# Stepwise edits to a minibinder against an HPr family phosphocarrier protein

The target is an HPr family phosphocarrier protein from Bacillaceae.

Target sequence: MIEKKVTVLLKHGLQARAGSKFVEKASAFNSDINIIKNGRLVVGKSIMGVMTLAVRQGEEIYLTADGTDEQNAIVALETFLLNKE

Starting binder sequence: MTYEEELRENFISTLLYFLENGTSKSFIRKEVKKFVKYAILFLPSELVKDFLKQLEEIFEEFIKEYDKKN

The predicted pose of the binder on its target:
Amino acid sequence: MIEKKVTVLLKHGLQARAGSKFVEKASAFNSDINIIKNGRLVVGKSIMGVMTLAVRQGEEIYLTADGTDEQNAIVALETFLLNKE
Amino acid sequence: MTYEEELRENFISTLLYFLENGTSKSFIRKEVKKFVKYAILFLPSELVKDFLKQLEEIFEEFIKEYDKKN
């Protein structure tokens, strides 16, 4: 399992469109994916789960991946979260 | 803005996103159940009943709009 602190730089945070794209990317990996903000943990493969964290631009989260492709998952998802688009 | 206000706003905006993208009603219902589960887990217990009532009202209006467009 890998845990990594990420500052979300997405222009609109993990709102509906960006959150859906995050979940799409996360769902492509074998690993269990979780996002943690302020002690609240949600499954990163659930669109509505991700939306309950209310992640905005500039906020810090912890991203976790646990599985055979965990390192690839962390790299891909962190890269997505650091994109200022 | 309070956490429950953020939850309510994100619930509405995500439902509208689903409508815009032609997401199936069955998938939407499944995702709404997950949202409710997390909201119950994360909200102070004294806020849960009123919050869930608000979500139910929002979802009923959403389904009417969904059915008009589909």

All structures and outcomes here are computed rather than measured, so experiments might show different effects on binding.

## Step 1

Binder edits N10->I and Y38->E together rank far worse than the starting design, which remains the baseline. Originally, N10 in helix 1 hydrogen-bonds to the backbone of target M51. Y38 in helix 2 lies against target V42, G49 and T52 and hydrogen-bonds to the backbone of target V43. The variant cannot be placed reliably on the target. Isoleucine has no polar side chain and glutamate no aromatic ring, so either edit could be responsible.

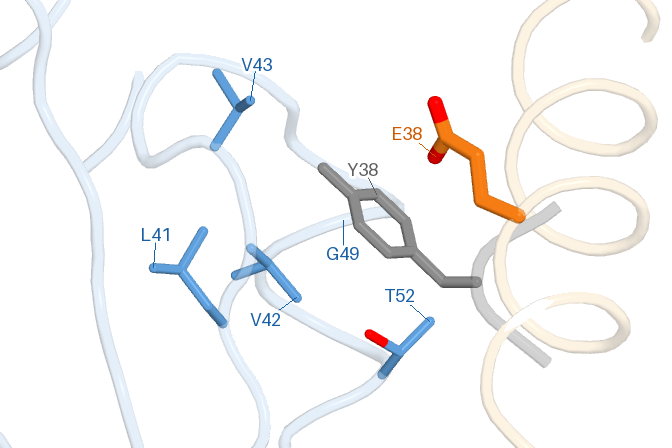
Y38->E is overlaid on the baseline pose near target V42, V43, G49 and T52, with the old side chain gray, the new one orange and target residues blue. Here and below, any dashes link polar atoms that lie close in one sampled model; the text goes by what most predictions agree on, which may be fewer bonds.

## Step 2

With Y3->F, K34->I and E65->I, the design ranks better and becomes the baseline. In helix 1, F3 keeps the tyrosine's contact with target R40 but gives up its hydrogen bond to the backbone of target T52. In helix 2, I34 rests against target S46, which lysine only grazed. Binder position 65, in helix 3, makes no lasting contact either way. Closer packing at target S46 may contribute, although no edit is tested alone.

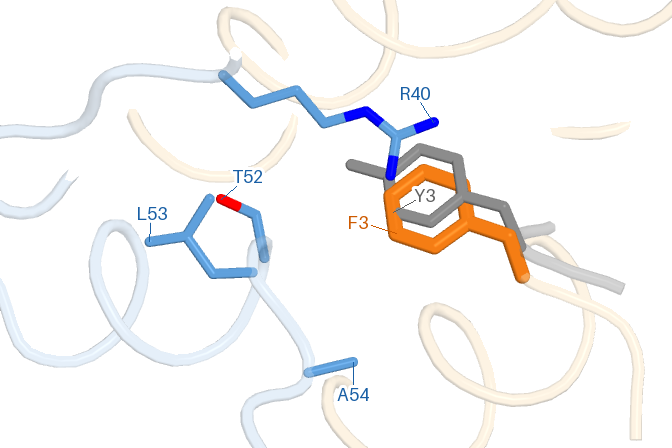
Y3->F is shown with target R40, T52, L53 and A54.

## Step 3

Combining E6->F, F11->W and E31->I is predicted to diminish binding greatly, and the baseline stays. In helix 1, E6 touches target A54 and forms a salt bridge with target R56, while F11 meets target M48. E31 in helix 2 hydrogen-bonds to target S46 and the backbone of target I47 and M48. No dependable complex emerges for the variant. Removing the carboxylates rules out these polar interactions, and tryptophan may crowd target M48, but the effects cannot be separated.

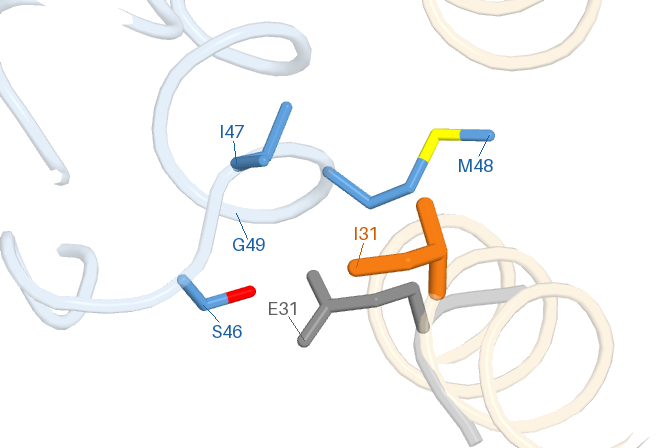
E31->I is overlaid on the baseline pose beside target S46, I47, M48 and G49.

## Step 4

The modelled interface deteriorates sharply with L7->V, F11->W and F42->E, and the edits are dropped. In the baseline, L7 in helix 1 contacts target T52, F11 contacts target M48, and F42 in helix 2 covers target R40, V42, T52 and L53. The variant's position on the target is uncertain. Plausible costs include valine's shorter reach, tryptophan's bulk and a new charge against a largely nonpolar patch.

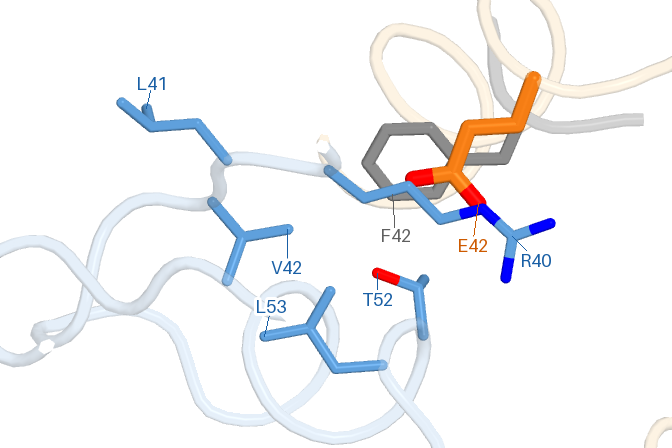
F42->E is overlaid on the baseline pose near target R40, V42, T52 and L53.

## Step 5

The single edit N21->Q is predicted to boost binding and is carried forward. Neither amide at this helix 1 position holds a contact with the target, so the contacts do not explain the gain. Glutamine generally suits helices better than asparagine, which suggests an effect on the binder's own fold.

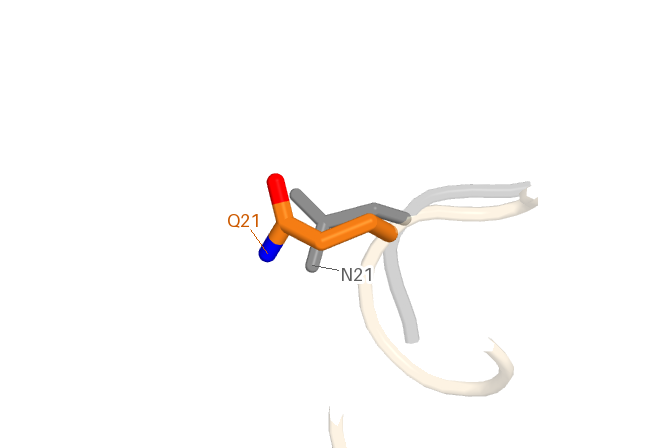
N21->Q is shown with no target residue near enough to draw.

## Step 6

A variant carrying F3->Y and Y17->S ranks worse, leaving the baseline in place. Y3 still meets target R40 and regains the hydrogen bond to the backbone of target T52. In helix 1, Y17 lies across target A16, R17 and S20 and hydrogen-bonds to the last of these, whereas the much smaller serine keeps none of those contacts. Binder F42 also loses touch with target L53. Losing the ring at position 17 seems the likelier cause, though that edit is not isolated.

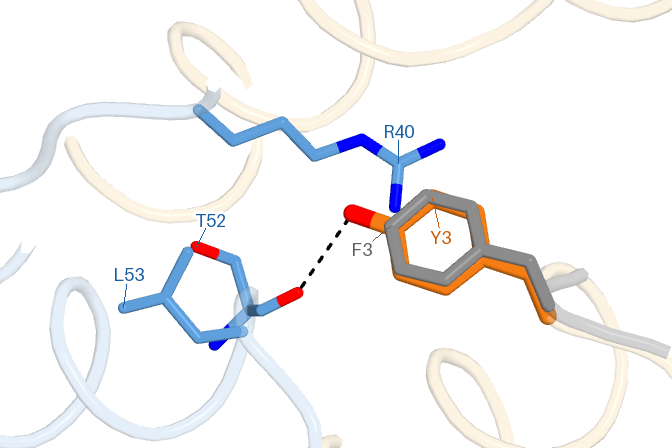
F3->Y appears beside target R40, T52 and L53.

## Step 7

With E6->R alone, the design is expected to be a weaker binder and is set aside. The glutamate's salt bridge to target R56 gives way to a positive charge near target K37 and R56. The arginine does pair with target E59, pack against target A54 and R56, and hydrogen-bond to the A54 backbone; binder F3 also reaches target A54. These additions apparently do not offset the exchange of attraction for repulsion.

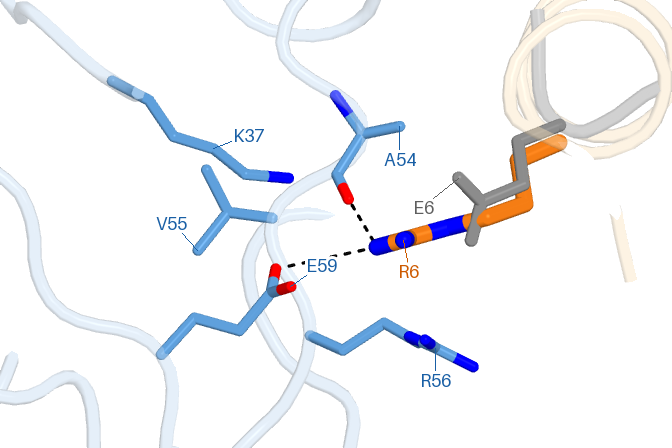
E6->R is shown among target K37, A54, R56 and E59.

## Step 8

The pair F35->D and F42->W ranks far worse and is not kept. In the baseline's helix 2, F35 sits against target M48, M51 and T52, and F42 against target R40, V42, T52 and L53. The variant has no trustworthy binding geometry. Burying aspartate beside methionines is probably costly, and tryptophan may not fit the space that F42 fills.

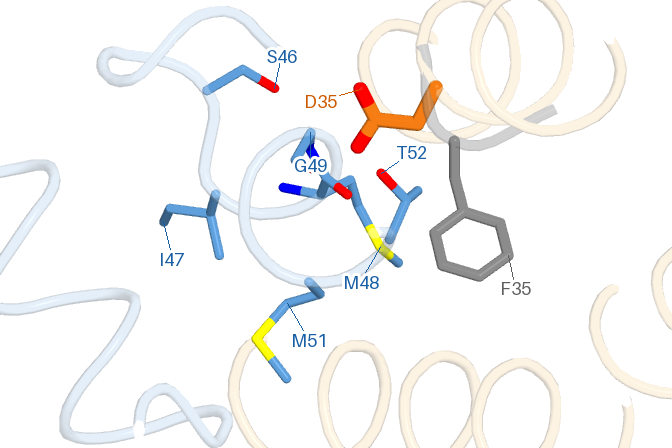
F35->D is overlaid on the baseline pose near target M48, M51 and T52.

## Step 9

The modelled interface improves with F27->Y, S45->K and E57->S, and all three join the baseline. Y27 in helix 2 brushes target I47, where phenylalanine had no persistent contact. Binder positions 45 and 57 in helix 3 stay unengaged, and binder F42 loses its contact with target L53. These small shifts do not account for the improvement.

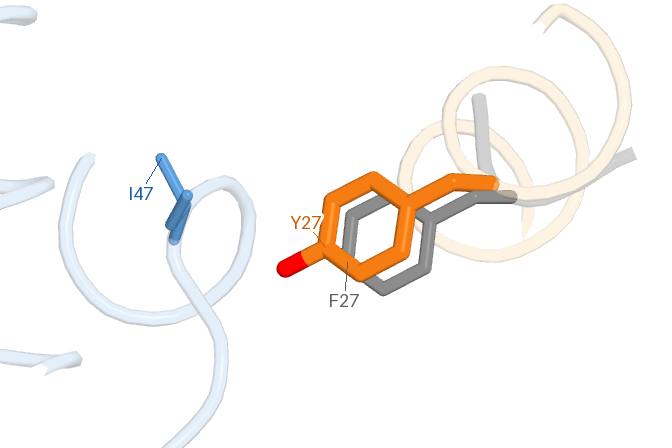
F27->Y is shown next to target I47.

## Step 10

Introducing T14->M and Y38->N is predicted to diminish binding severely, so the baseline holds. T14 in helix 1 normally fits against target M48 and M51, while Y38 spans target V42, G49 and T52 and bonds to the backbone of target V43. The new contacts cannot be assigned reliably. Methionine may be too long and asparagine too short. As in step 1, replacing Y38 accompanies a large loss, but a second edit again clouds the cause.

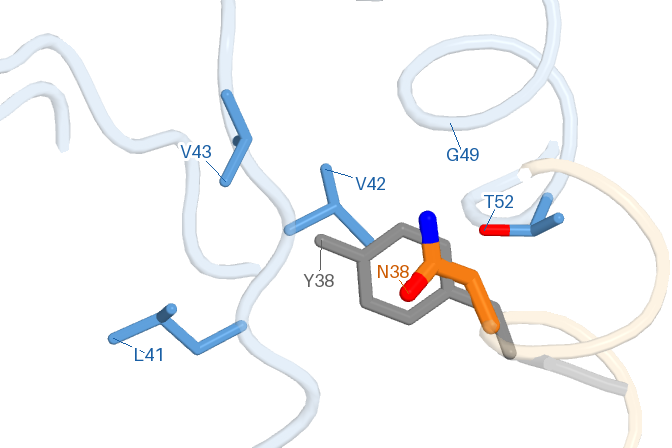
Y38->N is overlaid on the baseline pose beside target V42, V43, G49 and T52.

## Step 11

Edits F3->E and E9->S rank far worse and are discarded. E3 trades the ring's packing against target R40 for a salt bridge, and binder F42 gains a backbone hydrogen bond to target R40 and a contact with target L53. Binder position 9 in helix 1 stays out of the interface. The added contacts do not explain the decline. An exposed salt bridge may be worth less than aromatic packing, or serine may weaken the helix.

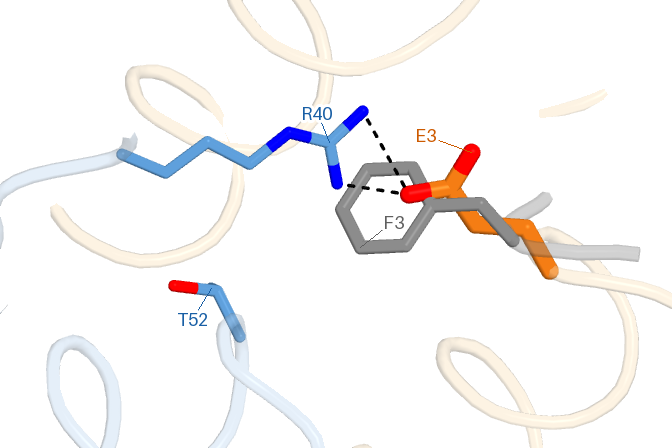
F3->E appears with target R40 and T52.

## Step 12

The ranking is essentially unchanged by Y27->F, E46->K and K69->I, and the baseline is retained. Either ring at binder position 27 only skims target I47, and positions 46 and 69 in helix 3 form no regular contact before or after. This suggests that the hydroxyl added in step 9 is not essential.

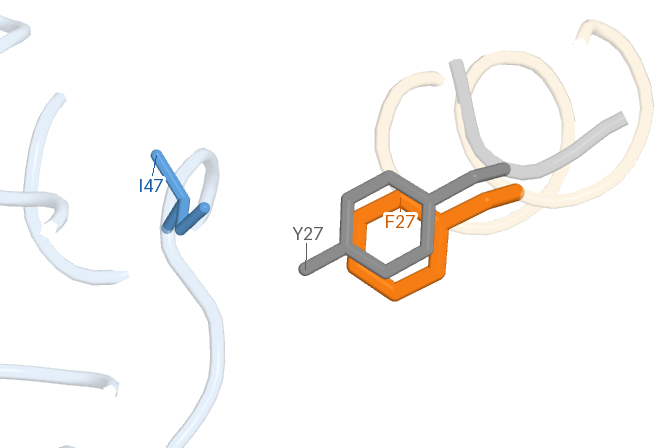
Y27->F is shown beside target I47.

## Step 13

A design with E6->L, F11->W and F42->E is expected to be a much weaker binder and is not adopted. The edits remove the salt-bridge partner of target R56, enlarge the ring on target M48 and replace the ring on target R40, V42 and T52 with a charge. The resulting arrangement is too uncertain to interpret. F11->W and F42->E also occur in step 4, which casts suspicion on them without singling out either.

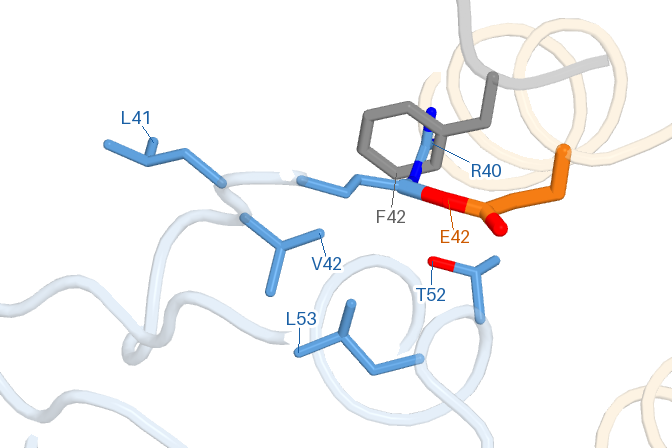
F42->E is shown with target R40, V42, T52 and L53.

## Step 14

Together, S13->D and A39->S are predicted to boost binding, and both enter the baseline. Binder position 13 in helix 1 makes only glancing contact with target A16 in either form. S39 in helix 2 just reaches target T52, where alanine had no consistent contact. Both edits add polarity at the margin of the interface, but such faint contacts leave the gain unexplained.

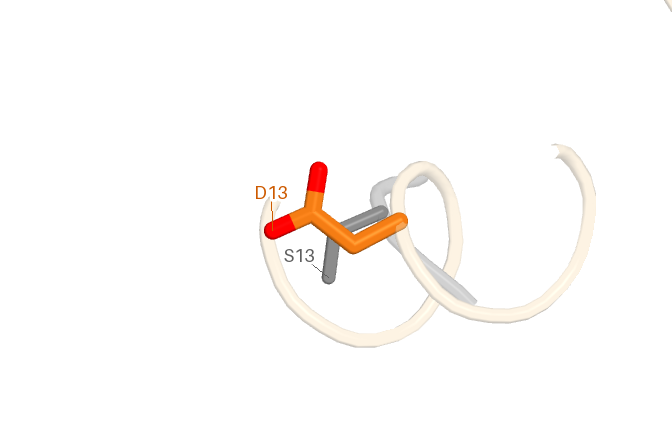
S13->D is shown without target residues, as none is close enough to draw.

## Step 15

On its own, T23->K makes the modelled interface deteriorate greatly, so threonine stays. Neither residue at this binder loop position engages the target. However, binder E31 loses its packing against target S46 and its hydrogen bond to the backbone of target I47. The effect therefore seems indirect: threonine may shape the loop so that helix 2 presents E31 to the target.

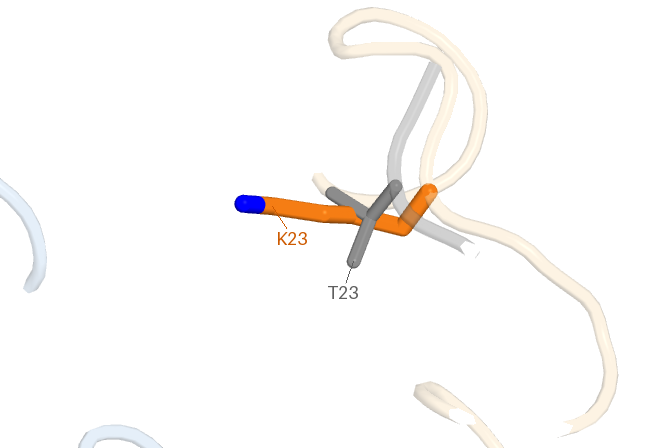
T23->K is shown with no target residue within drawing range.

## Step 16

The combination F3->L, Y17->L and E60->K ranks worse and is left behind. L3 only grazes target R40 and T52, whereas phenylalanine rests against that arginine. L17 keeps contact with target A16 and R17 but loses both packing and hydrogen bonding with target S20. Binder position 60 in helix 3 remains uninvolved. Binder T14 and E31 gain contact with target I47, apparently too little to compensate for the missing rings.

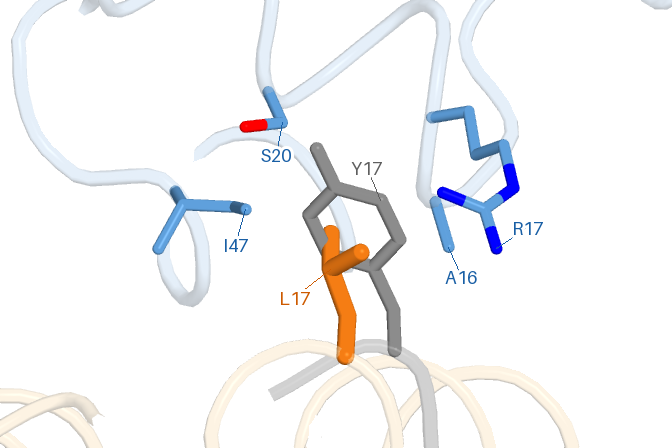
Y17->L appears among target A16, R17, S20 and I47.

## Step 17

Predicted binding stays about the same with R29->Y, and the baseline keeps arginine. Neither side chain at this helix 2 position maintains a contact with the target, which may be why so large a chemical change is tolerated.

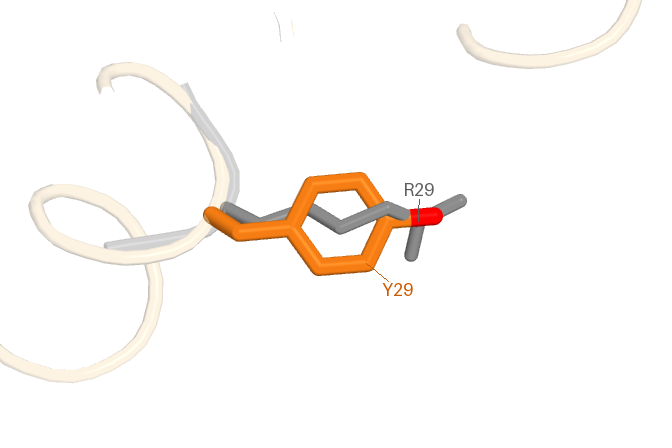
R29->Y is shown with no target residue close enough to include.

## Step 18

With L15->V, V32->M and F35->N, the design ranks far worse, and the baseline is unchanged. All three original residues meet target M48: L15 from helix 1, and V32 (marginally) and F35 from helix 2. F35 also contacts target M51 and T52. The variant cannot be positioned with confidence. Reshaping this hydrophobic cluster and inserting a polar amide probably spoils the fit around target M48, in keeping with step 8.

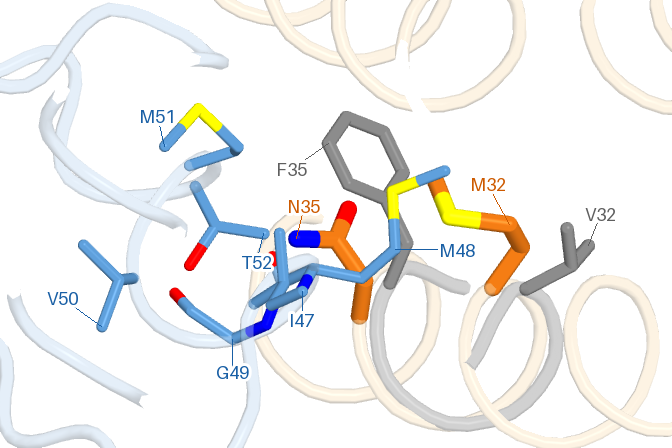
F35->N and V32->M are overlaid on the baseline pose near target I47, M48, M51 and T52.

## Step 19

Edits E6->Y, L7->H and E31->D are predicted to diminish binding greatly, and none is kept. In the baseline, E6 pairs with target R56, L7 rests on target T52, and E31 hydrogen-bonds to target S46 and the backbone of target I47 and M48. No reliable placement is found for the variant. Aspartate preserves the charge but may fall short of these partners, although the lost salt bridge or the more polar histidine could matter as much.

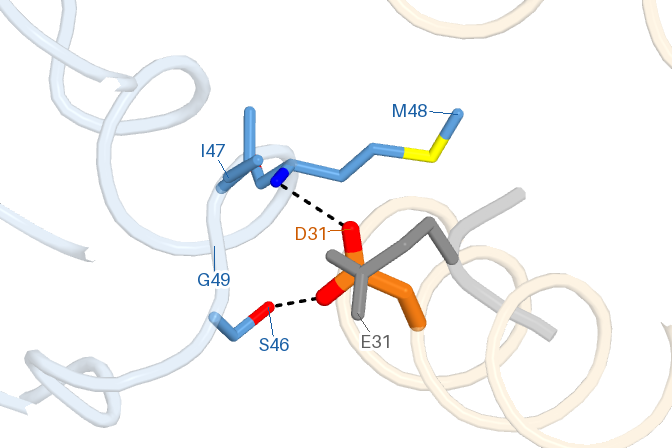
E31->D is shown beside target S46, I47, M48 and G49.

## The final design

The best design is the baseline established in step 14: MTFEEELRENFIDTLLYFLEQGTSKSYIRKEVKIFVKYSILFLPKELVKDFLKQLESIFEEFIKIYDKKN

It carries Y3->F, S13->D, N21->Q, F27->Y, K34->I, A39->S, S45->K, E57->S and E65->I. It ranks far better than the start, and its interface is predicted with confidence. The central contact residues are unchanged, and most retained edits lie at the margin of the interface or outside it. Binder E20, although never edited, now forms a salt bridge with target R17.

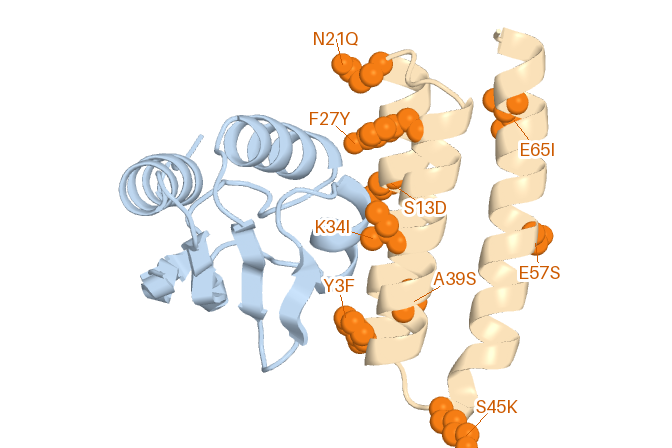
The final complex has the target in pale blue and the binder in pale orange, with side chains that differ from the start as orange spheres.

## What the target wants from a binder

The predictions favor a largely hydrophobic face, built from binder helices 1 and 2, around target I47, M48, M51 and T52. Binder L7, F11, T14, L15, F18 and F35 supply it, and the rings of Y38 and F42 extend it toward target V42. Aromatic residues also appear preferable at its ends, with binder F3 against target R40 and binder Y17 against target A16, R17 and S20.

Polar groups complete the favored interface. Glutamate at binder position 31 reaches target S46 and the neighboring backbone, while binder N10 and Y38 bond to the target backbone at M51 and V43, respectively. At binder position 6, glutamate suits the positive charge of target R56.

The predictions disfavor arginine at binder position 6 and lysine at loop position 23, each tested alone. They also disfavor designs that put acidic or small polar residues in place of the interface rings, enlarge F11, or shorten or remove the acidic side chain of E31, though this evidence comes from combined edits. Overall, they favor preserving the central contacts and the binder loop at T23 while refining the positions around them.